User: What is the target?

Expert: It is the signal transduction protein TRAP from Aliicoccus persicus, or possibly one domain of it. The structures and outcomes discussed here are a model's predictions, plausible but untested by experiment.

User: These are the starting sequences.

Target: MYAVNGSLTAVDGKVEELKGYLLDASEHMNDVENCYCYLVGENEDDPNSVYIVEIWEDKTAHEASLQLDVFRDLIEKAKPIIAGMDNFPTVNVIGGKLIGR

Nanobody: QVQLQESGGGLVQAGGSLRLSCAASGSIASDAMWTWYRQAPGKQREWVATMSDLGLIIYASSVEGRFTLSRDNAKNTVYLQMNSLKPEDTAVYYCNLKTNGLEYWGQGTQVTVSS

Backbone model:
């Protein structure tokens, strides 16, 4: 499994709109077999950013994600209101607990 | 260890063009994310454009349509083509690279746009 963490920063006053686009995308991820986790979150100390936690089958599955219609649609809608992007170190998962089956 | 070398800044008249370069020395991983920032005197640093680790390019609305970010993979270099420059584009431009869980900054290059 391959874990990816990142964030998007919204243009001032647009963070709720950006959250909406990401939450809509996350609901469509239920149909993506090689995506194991797609969580949308917030951080009280960084209120204008939206955080994403992803777990993919492997690195190749993550790299192919830009070909998915859900992500192309997300990017097209969100582009005008994005004011920043950040990534955290990627993780090759070597063990642990994942909720559910 | 990665070091960033910025170049291409200078003085230009309004409506003119400049091309900034940021070259990375050393090994960079496939997860490289490149960002340009700028900072005018007395102002906070402003995000300009990012090329994500998947190759998606996103611009700040203030520069979209005028600036183009591109990459030469063989040279580990990104370029910021700046067209239709305005006096408000005057700033020190900084290159930022995130790769292998580390963050690197260039020293900055001055862009001055005269009216």
């Amino acid at each position: 499994m391959y874990a990816v963490n990142g964030s998007l920063t919204a243009v001032d006053g647009k963070v709720e709109e950006l959250k909406g686009y990401l939450l809509d995308a996350s609901e469509h991820m239920n149909d993506v077999e090689n995506c194991y986790c797609y969580l949308v979150g917030e951080n009280e100390d960084d209120p204008n950013s939206v955080y994403i936690v992803e777990i993919w089958e492997d690195k190749t599955a993550h790299e192919a994600s830009l070909q998915l219609d859900v992500f192309r649609d997300l990017i097209e809608k969100a582009k005008p209101i994005i004011a920043g992007m950040d990534n955290f170190p990627t993780v090759n998962v070597i063990g642990g607990k994942l909720i559910g089956r | 260890q990665v070091q960033l070398q910025e170049s291409g800044g200078g003085l230009v008249q309004a409506g003119g063009s400049l091309r900034l370069s940021c070259a990375a020395s050393g090994s960079i991983a496939s997860d490289a994310m490149w960002t340009w920032y700028r900072q005018a005197p007395g102002k906070q640093r402003e995000w300009v454009a990012t090329m994500s680790d998947l190759g998606l390019i996103i611009y700040a609305s203030s520069v979209e349509g005028r600036f183009t970010l591109s990459r030469d993979n063989a040279k580990n270099t990104v370029y910021l083509q700046m067209n239709s420059l305005k006096p408000e584009d005057t700033a020190v431009y900084y290159c930022n690279l995130k790769t292998n869980g580390l963050e690197y900054w260039g020293q900055g290059t001055q862009v001055t746009v005269s009216s």

Where is the site?

Expert: It spans the target's helical residues from Lys59 to Lys79, strand residues Leu8 and Ala83 to Asn87, and adjoining loops. Numbering is sequential along each chain, without an antibody scheme.

User: The starting nanobody is the parent sequence until a mutant beats it. What does M33L do in its CDR1?

Expert: The parent has no reliable pose, so Met33, like all its residues, has no assignable contacts. The mutant is about as likely to bind, by the model, and is not kept. Leu33 does settle against the target's Met85, Asp86 and Asn87, perhaps because a branched, less flexible side chain suits that strand.

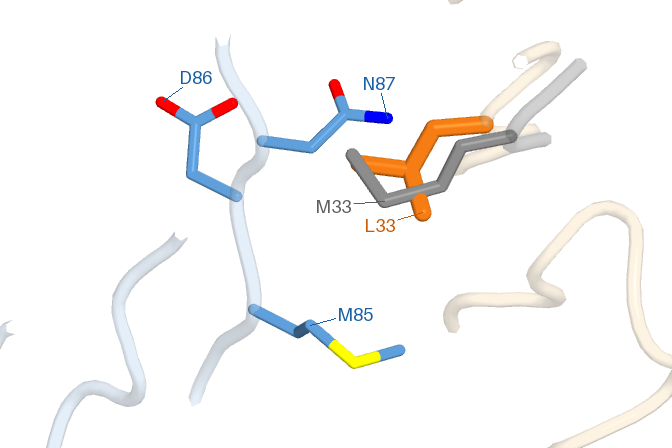
M33L is shown near the target's Met85, Asp86 and Asn87, with the old side chain gray, the new one orange and target residues blue. The close-ups each come from a single predicted structure, whose polar contacts are dashed; a bond that most other predictions lack is treated as absent in the text.

User: What about L56F in CDR2 with K98R in CDR3?

Expert: Neither Leu56 nor Lys98 has known partners. Enlarging both is computed to be unfavorable, and no dependable pose emerges to explain why.

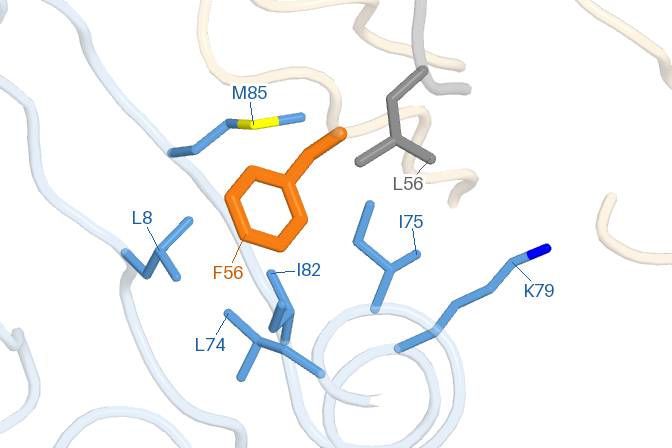
L56F is shown with target residues including Ile75, Ile82 and Met85.

User: And M33L with T99N in CDR3?

Expert: Met33 and Thr99 are unplaced in the parent. Affinity is expected to stay about the same, so the parent stands. Leu33 meets the same three strand residues, while Asn99 finds no lasting partner and seems to add little.

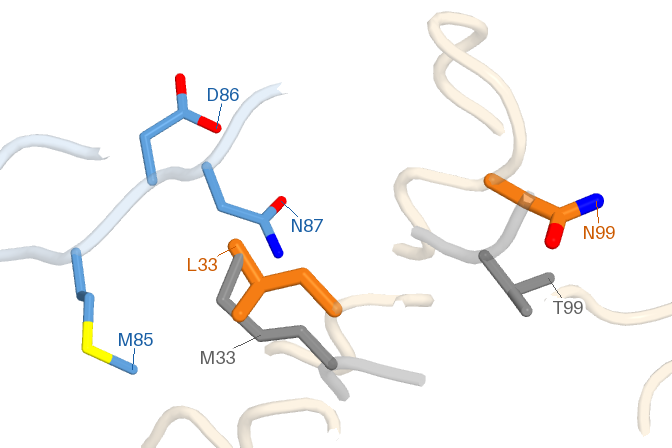
The M33L, T99N mutant is shown by the target's Met85, Asp86 and Asn87.

User: How about S30G in CDR1, with L54S and I58D in CDR2?

Expert: Ser30, Leu54 and Ile58 have no defined contacts. The mutant is inferior by the score and has no clear pose. Losing two hydrophobic side chains may cost it, but that is a guess.

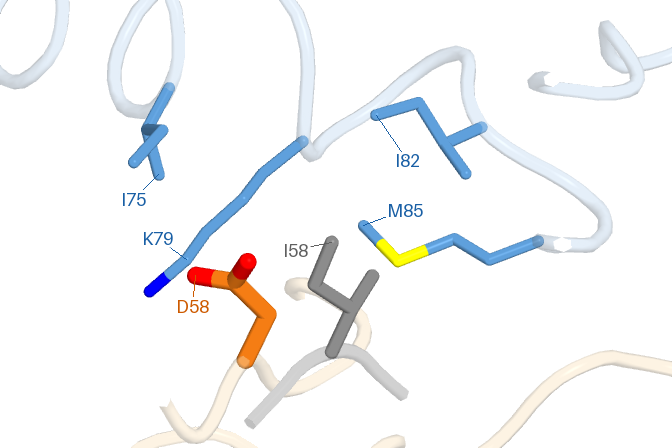
I58D appears with the target's Ile75, Lys79, Ile82 and Met85.

User: What if D53G and L54R in CDR2 join G101F in CDR3?

Expert: What Asp53, Leu54 and Gly101 touch is unknown. These mutations are expected to reduce affinity. They make CDR2 more positive, but without a trustworthy pose the cause stays open.

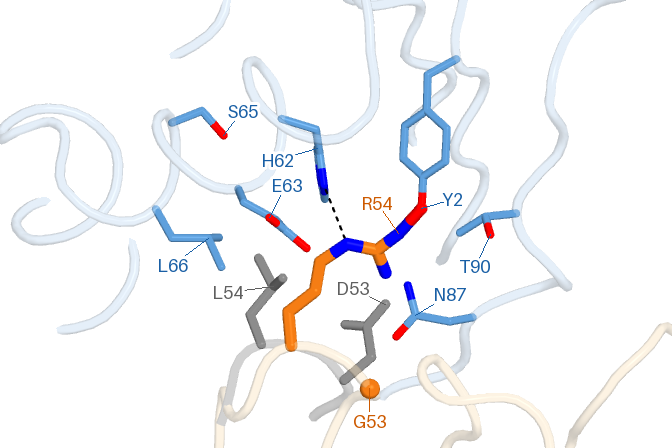
L54R and D53G appear with target residues including His62, Glu63 and Leu66.

User: M33S with T50I in CDR2?

Expert: Met33 and Thr50 have no established partners. The mutant is less likely to bind, by the model, and remains unplaced. Small, polar serine may lack the packing leucine offers, though T50I could also be responsible.

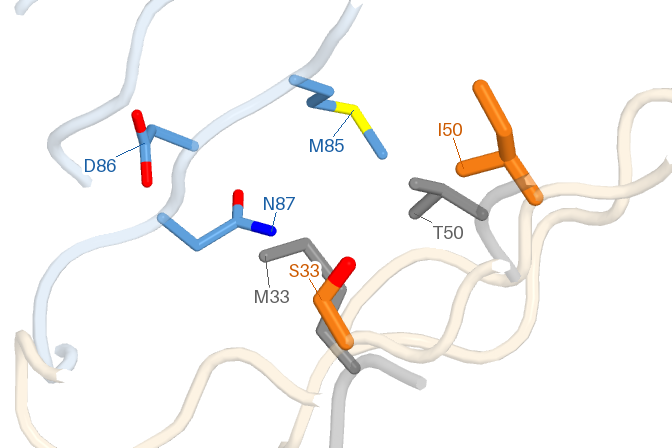
M33S and T50I are drawn with the target's Met85, Asp86 and Asn87.

User: And M33G with D53H?

Expert: Contacts for Met33 and Asp53 are undefined. The pair is computed to be unfavorable, with no settled pose. Removing either the side chain at 33 or the charge at 53 might matter.

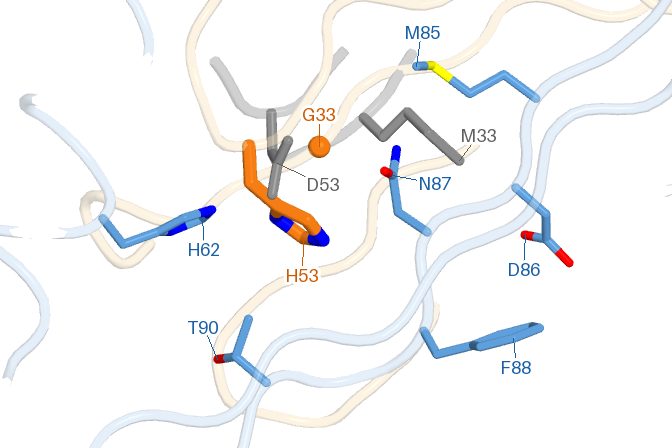
D53H and M33G are drawn with target residues including His62, Met85 and Asn87.

User: What happens with S30K, S52Y and G101N, one in each CDR?

Expert: Ser30, Ser52 and Gly101 are small residues without known contacts. By the score, the bulkier mutant is inferior, and its uncertain pose offers no explanation.

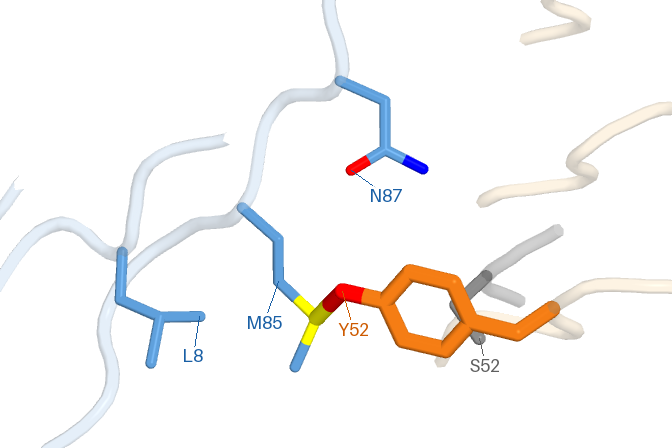
S52Y is shown with the target's Leu8, Met85 and Asn87.

User: And S30F, S52N and K98Y?

Expert: Ser30, Ser52 and Lys98 cannot be placed on the target. Reduced affinity is expected. The mutant gains two aromatic rings and loses a positive charge, but no reliable pose shows which matters.

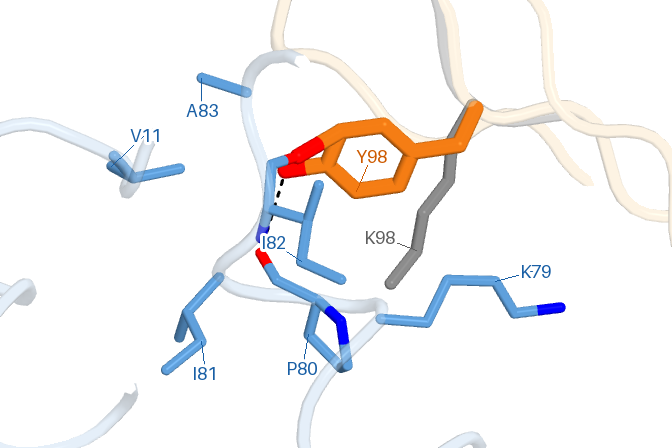
K98Y is shown near target residues including Pro80, Ile81 and Ile82, with the old binder laid onto the new pose.

User: How do D31L in CDR1, D53N and L56V fare?

Expert: Asp31, Asp53 and Leu56 have no assigned partners. By the model, this mutant is less likely to bind, and its pose is unresolved. The loss of two negative charges cannot be separated from the shorter side chain at 56.

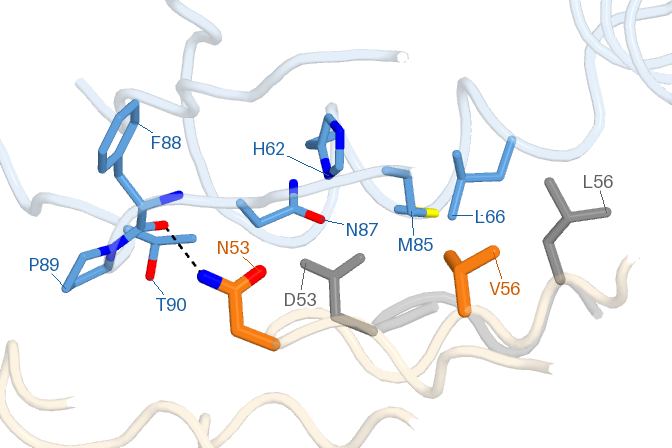
D53N and L56V appear with target residues including His62, Leu66 and Asn87.

User: What about L56V and I57F in CDR2, with G101P?

Expert: Nothing is known to touch Leu56, Ile57 or Gly101. The combination is computed to be unfavorable, again without a firm pose. Proline could overly constrain CDR3, but either CDR2 mutation may contribute.

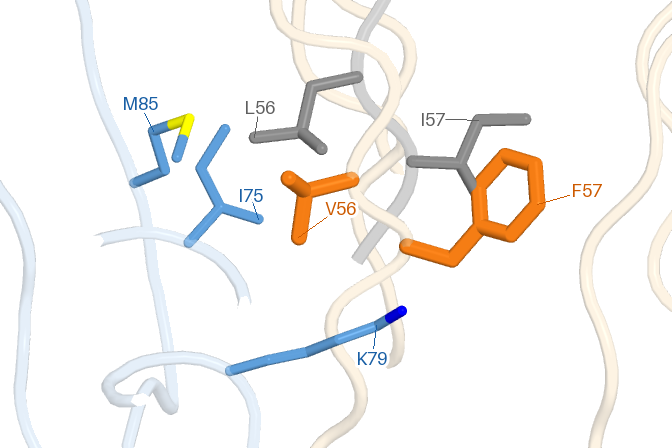
L56V and I57F appear with the target's Ile75, Lys79 and Met85.

User: And S30T alone?

Expert: Ser30 has no identifiable contact. The mutant is about level by the score and is not adopted. One added methyl group leaves the pose uncertain.

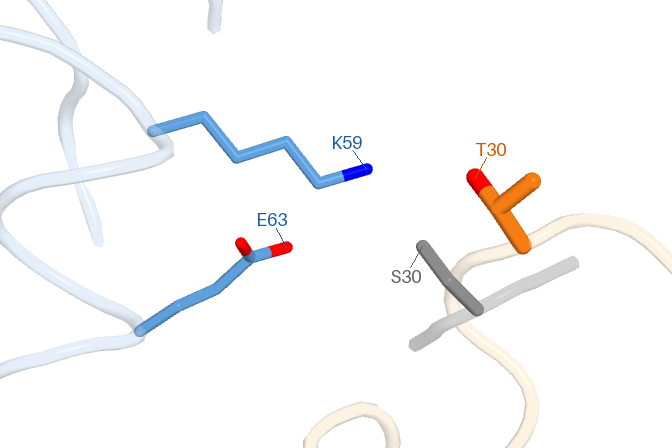
S30T is drawn with the target's Lys59 and Glu63.

User: What do M33L, S52N and L54A do together?

Expert: Met33, Ser52 and Leu54 lack defined contacts. This mutant is more likely to bind, by the model, and becomes the parent sequence. Leu33 rests on the target's Asp86 and Asn87, Asn52 grazes Met85, and Ala54 lies against Glu63. Since M33L alone is neutral, the gain probably needs one or both CDR2 mutations. Compact alanine may let that loop approach the helix.

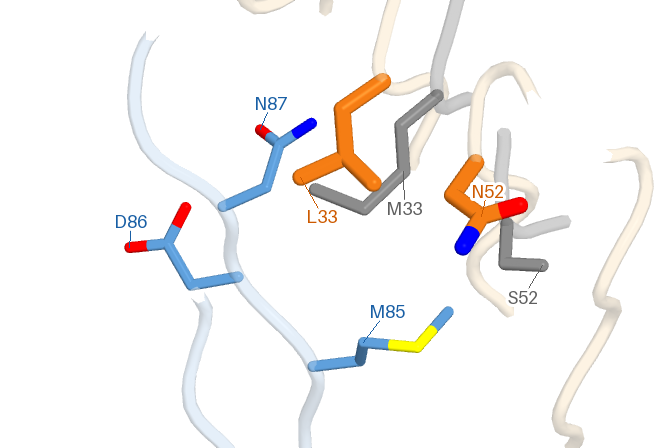
M33L and S52N are shown with the target's Met85, Asp86 and Asn87.

User: On that parent, what does I58L do?

Expert: Ile58 packs against the target's Ile82 and Met85. The mutation is expected to enhance affinity and is carried forward. Leu58 keeps both contacts and also reaches Ile75. Branching farther from the backbone probably fits this hydrophobic patch better.

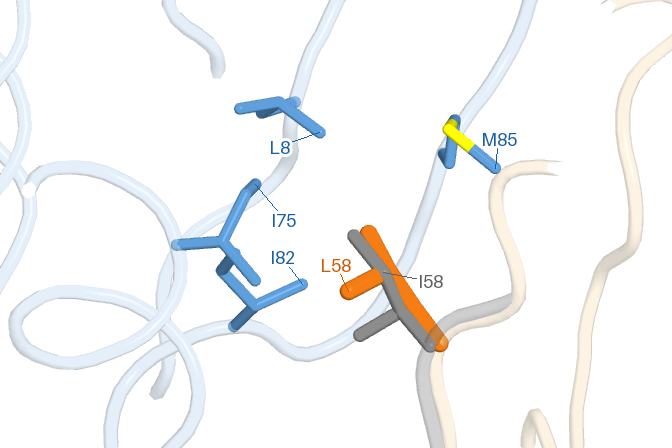
I58L is shown with the target's Leu8, Ile75, Ile82 and Met85.

User: And D31N?

Expert: Asp31 has a backbone hydrogen bond to the target's Asn87. The swap is computed to be roughly neutral and is left out. Asn31 retains that bond, adds hydrogen bonds to Asn87 and the backbone of Phe88, and touches Thr90, while the binder's Leu33 picks up Met85. The new bonds may merely replace bonds to water.

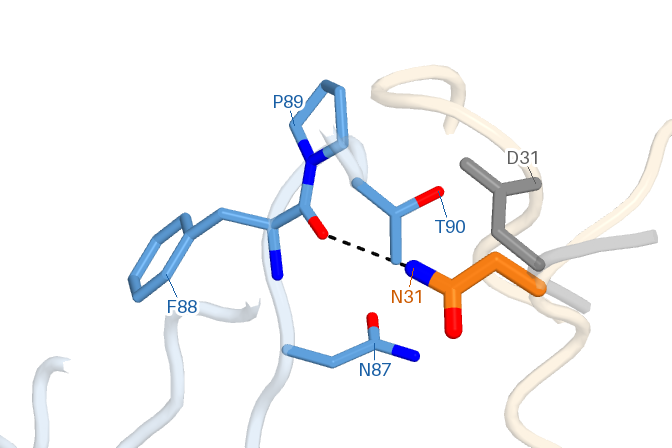
D31N appears with the target's Asn87, Phe88, Pro89 and Thr90.

User: What if D31N comes with T50I and A54T?

Expert: In the parent, Asp31 bonds to the target's Asn87, Thr50 contacts Met85, and Ala54 contacts Glu63. The mutant is far inferior by the score. Asn31 bonds to the backbone of Phe88 instead, Ile50 stays on Met85, and Thr54 shifts to His62. The binder's Leu33 gains Met85, but Leu58 loses both Ile82 and Met85. As D31N alone is neutral, extra bulk at 50 or 54 may be displacing CDR2.

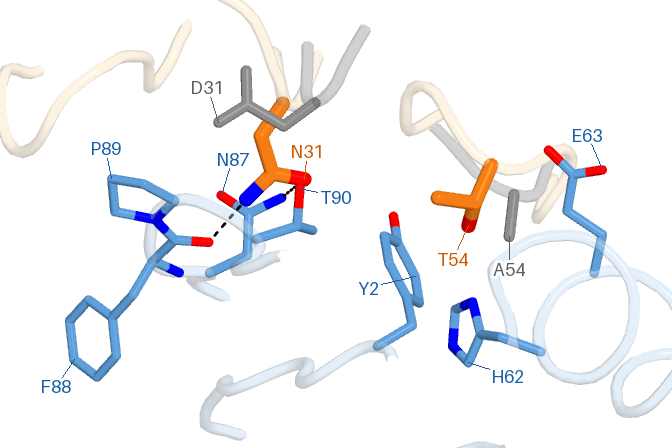
D31N and A54T appear with target residues including His62, Glu63 and Phe88.

User: How about S30T with L102V in CDR3?

Expert: Ser30 only brushes the target's Lys59, and Leu102 has no persistent contact. The pair is computed to be favorable, giving a new parent sequence. Thr30 and Val102 touch no more than their predecessors, but the binder's Leu33 gains Met85, and Lys98 forms a hydrogen bond to the backbone of Asn87. The effect is probably indirect, through loop positioning. S30T was neutral on a different parent, so neither mutation can take sole credit.

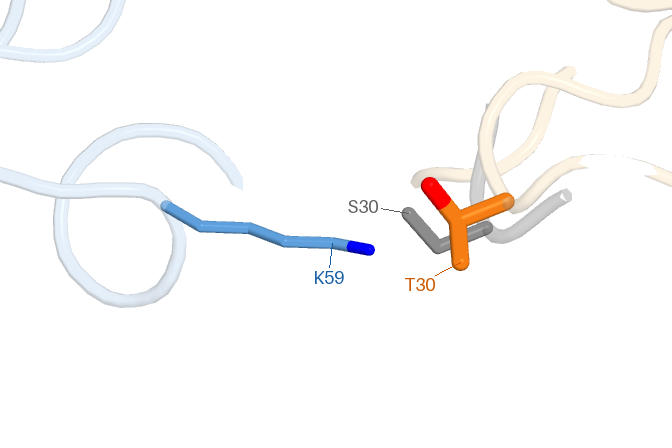
S30T is drawn with the target's Lys59.

User: Which design is best overall?

Expert: The one carrying S30T, M33L, S52N, L54A, I58L and L102V. It is far more likely to bind than the start, by the model, and its predicted interface is confident.

Final sequence: QVQLQESGGGLVQAGGSLRLSCAASGSIATDALWTWYRQAPGKQREWVATMNDAGLILYASSVEGRFTLSRDNAKNTVYLQMNSLKPEDTAVYYCNLKTNGVEYWGQGTQVTVSS

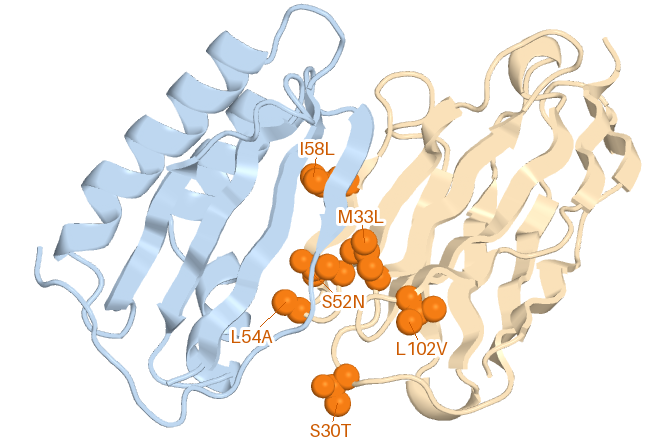
The whole final complex is shown with the target pale blue, the binder pale orange and side chains that differ from the start as orange spheres.

User: So what does this target want from a binder?

Expert: The predictions favor hydrophobic packing around the target's Met85. The binder's Leu56 and Leu58 cover it and Ile75, and reach Leu66 and Ile82 respectively. Leu33 lies along Met85 to Asn87, Thr50 touches Met85, and framework Trp47 covers Ile82 to Gly84. Small Ala54 fits against Glu63.

Polar contacts surround this core. The binder's Asp53, Glu64 and Lys98 form salt bridges with the target's Lys59, Lys79 and Asp86 respectively, although Asp53 also sits near the like-charged Glu63. Asp31 and Lys98 hydrogen-bond to Asn87, and position 31 also tolerates asparagine.

The predictions argue against tiny residues at 33, a charge at 58, resizing Leu56, replacing Asp53 or Lys98, and adding bulk at 50 and 54. Those warnings are tentative, since each comes from mutants with several mutations.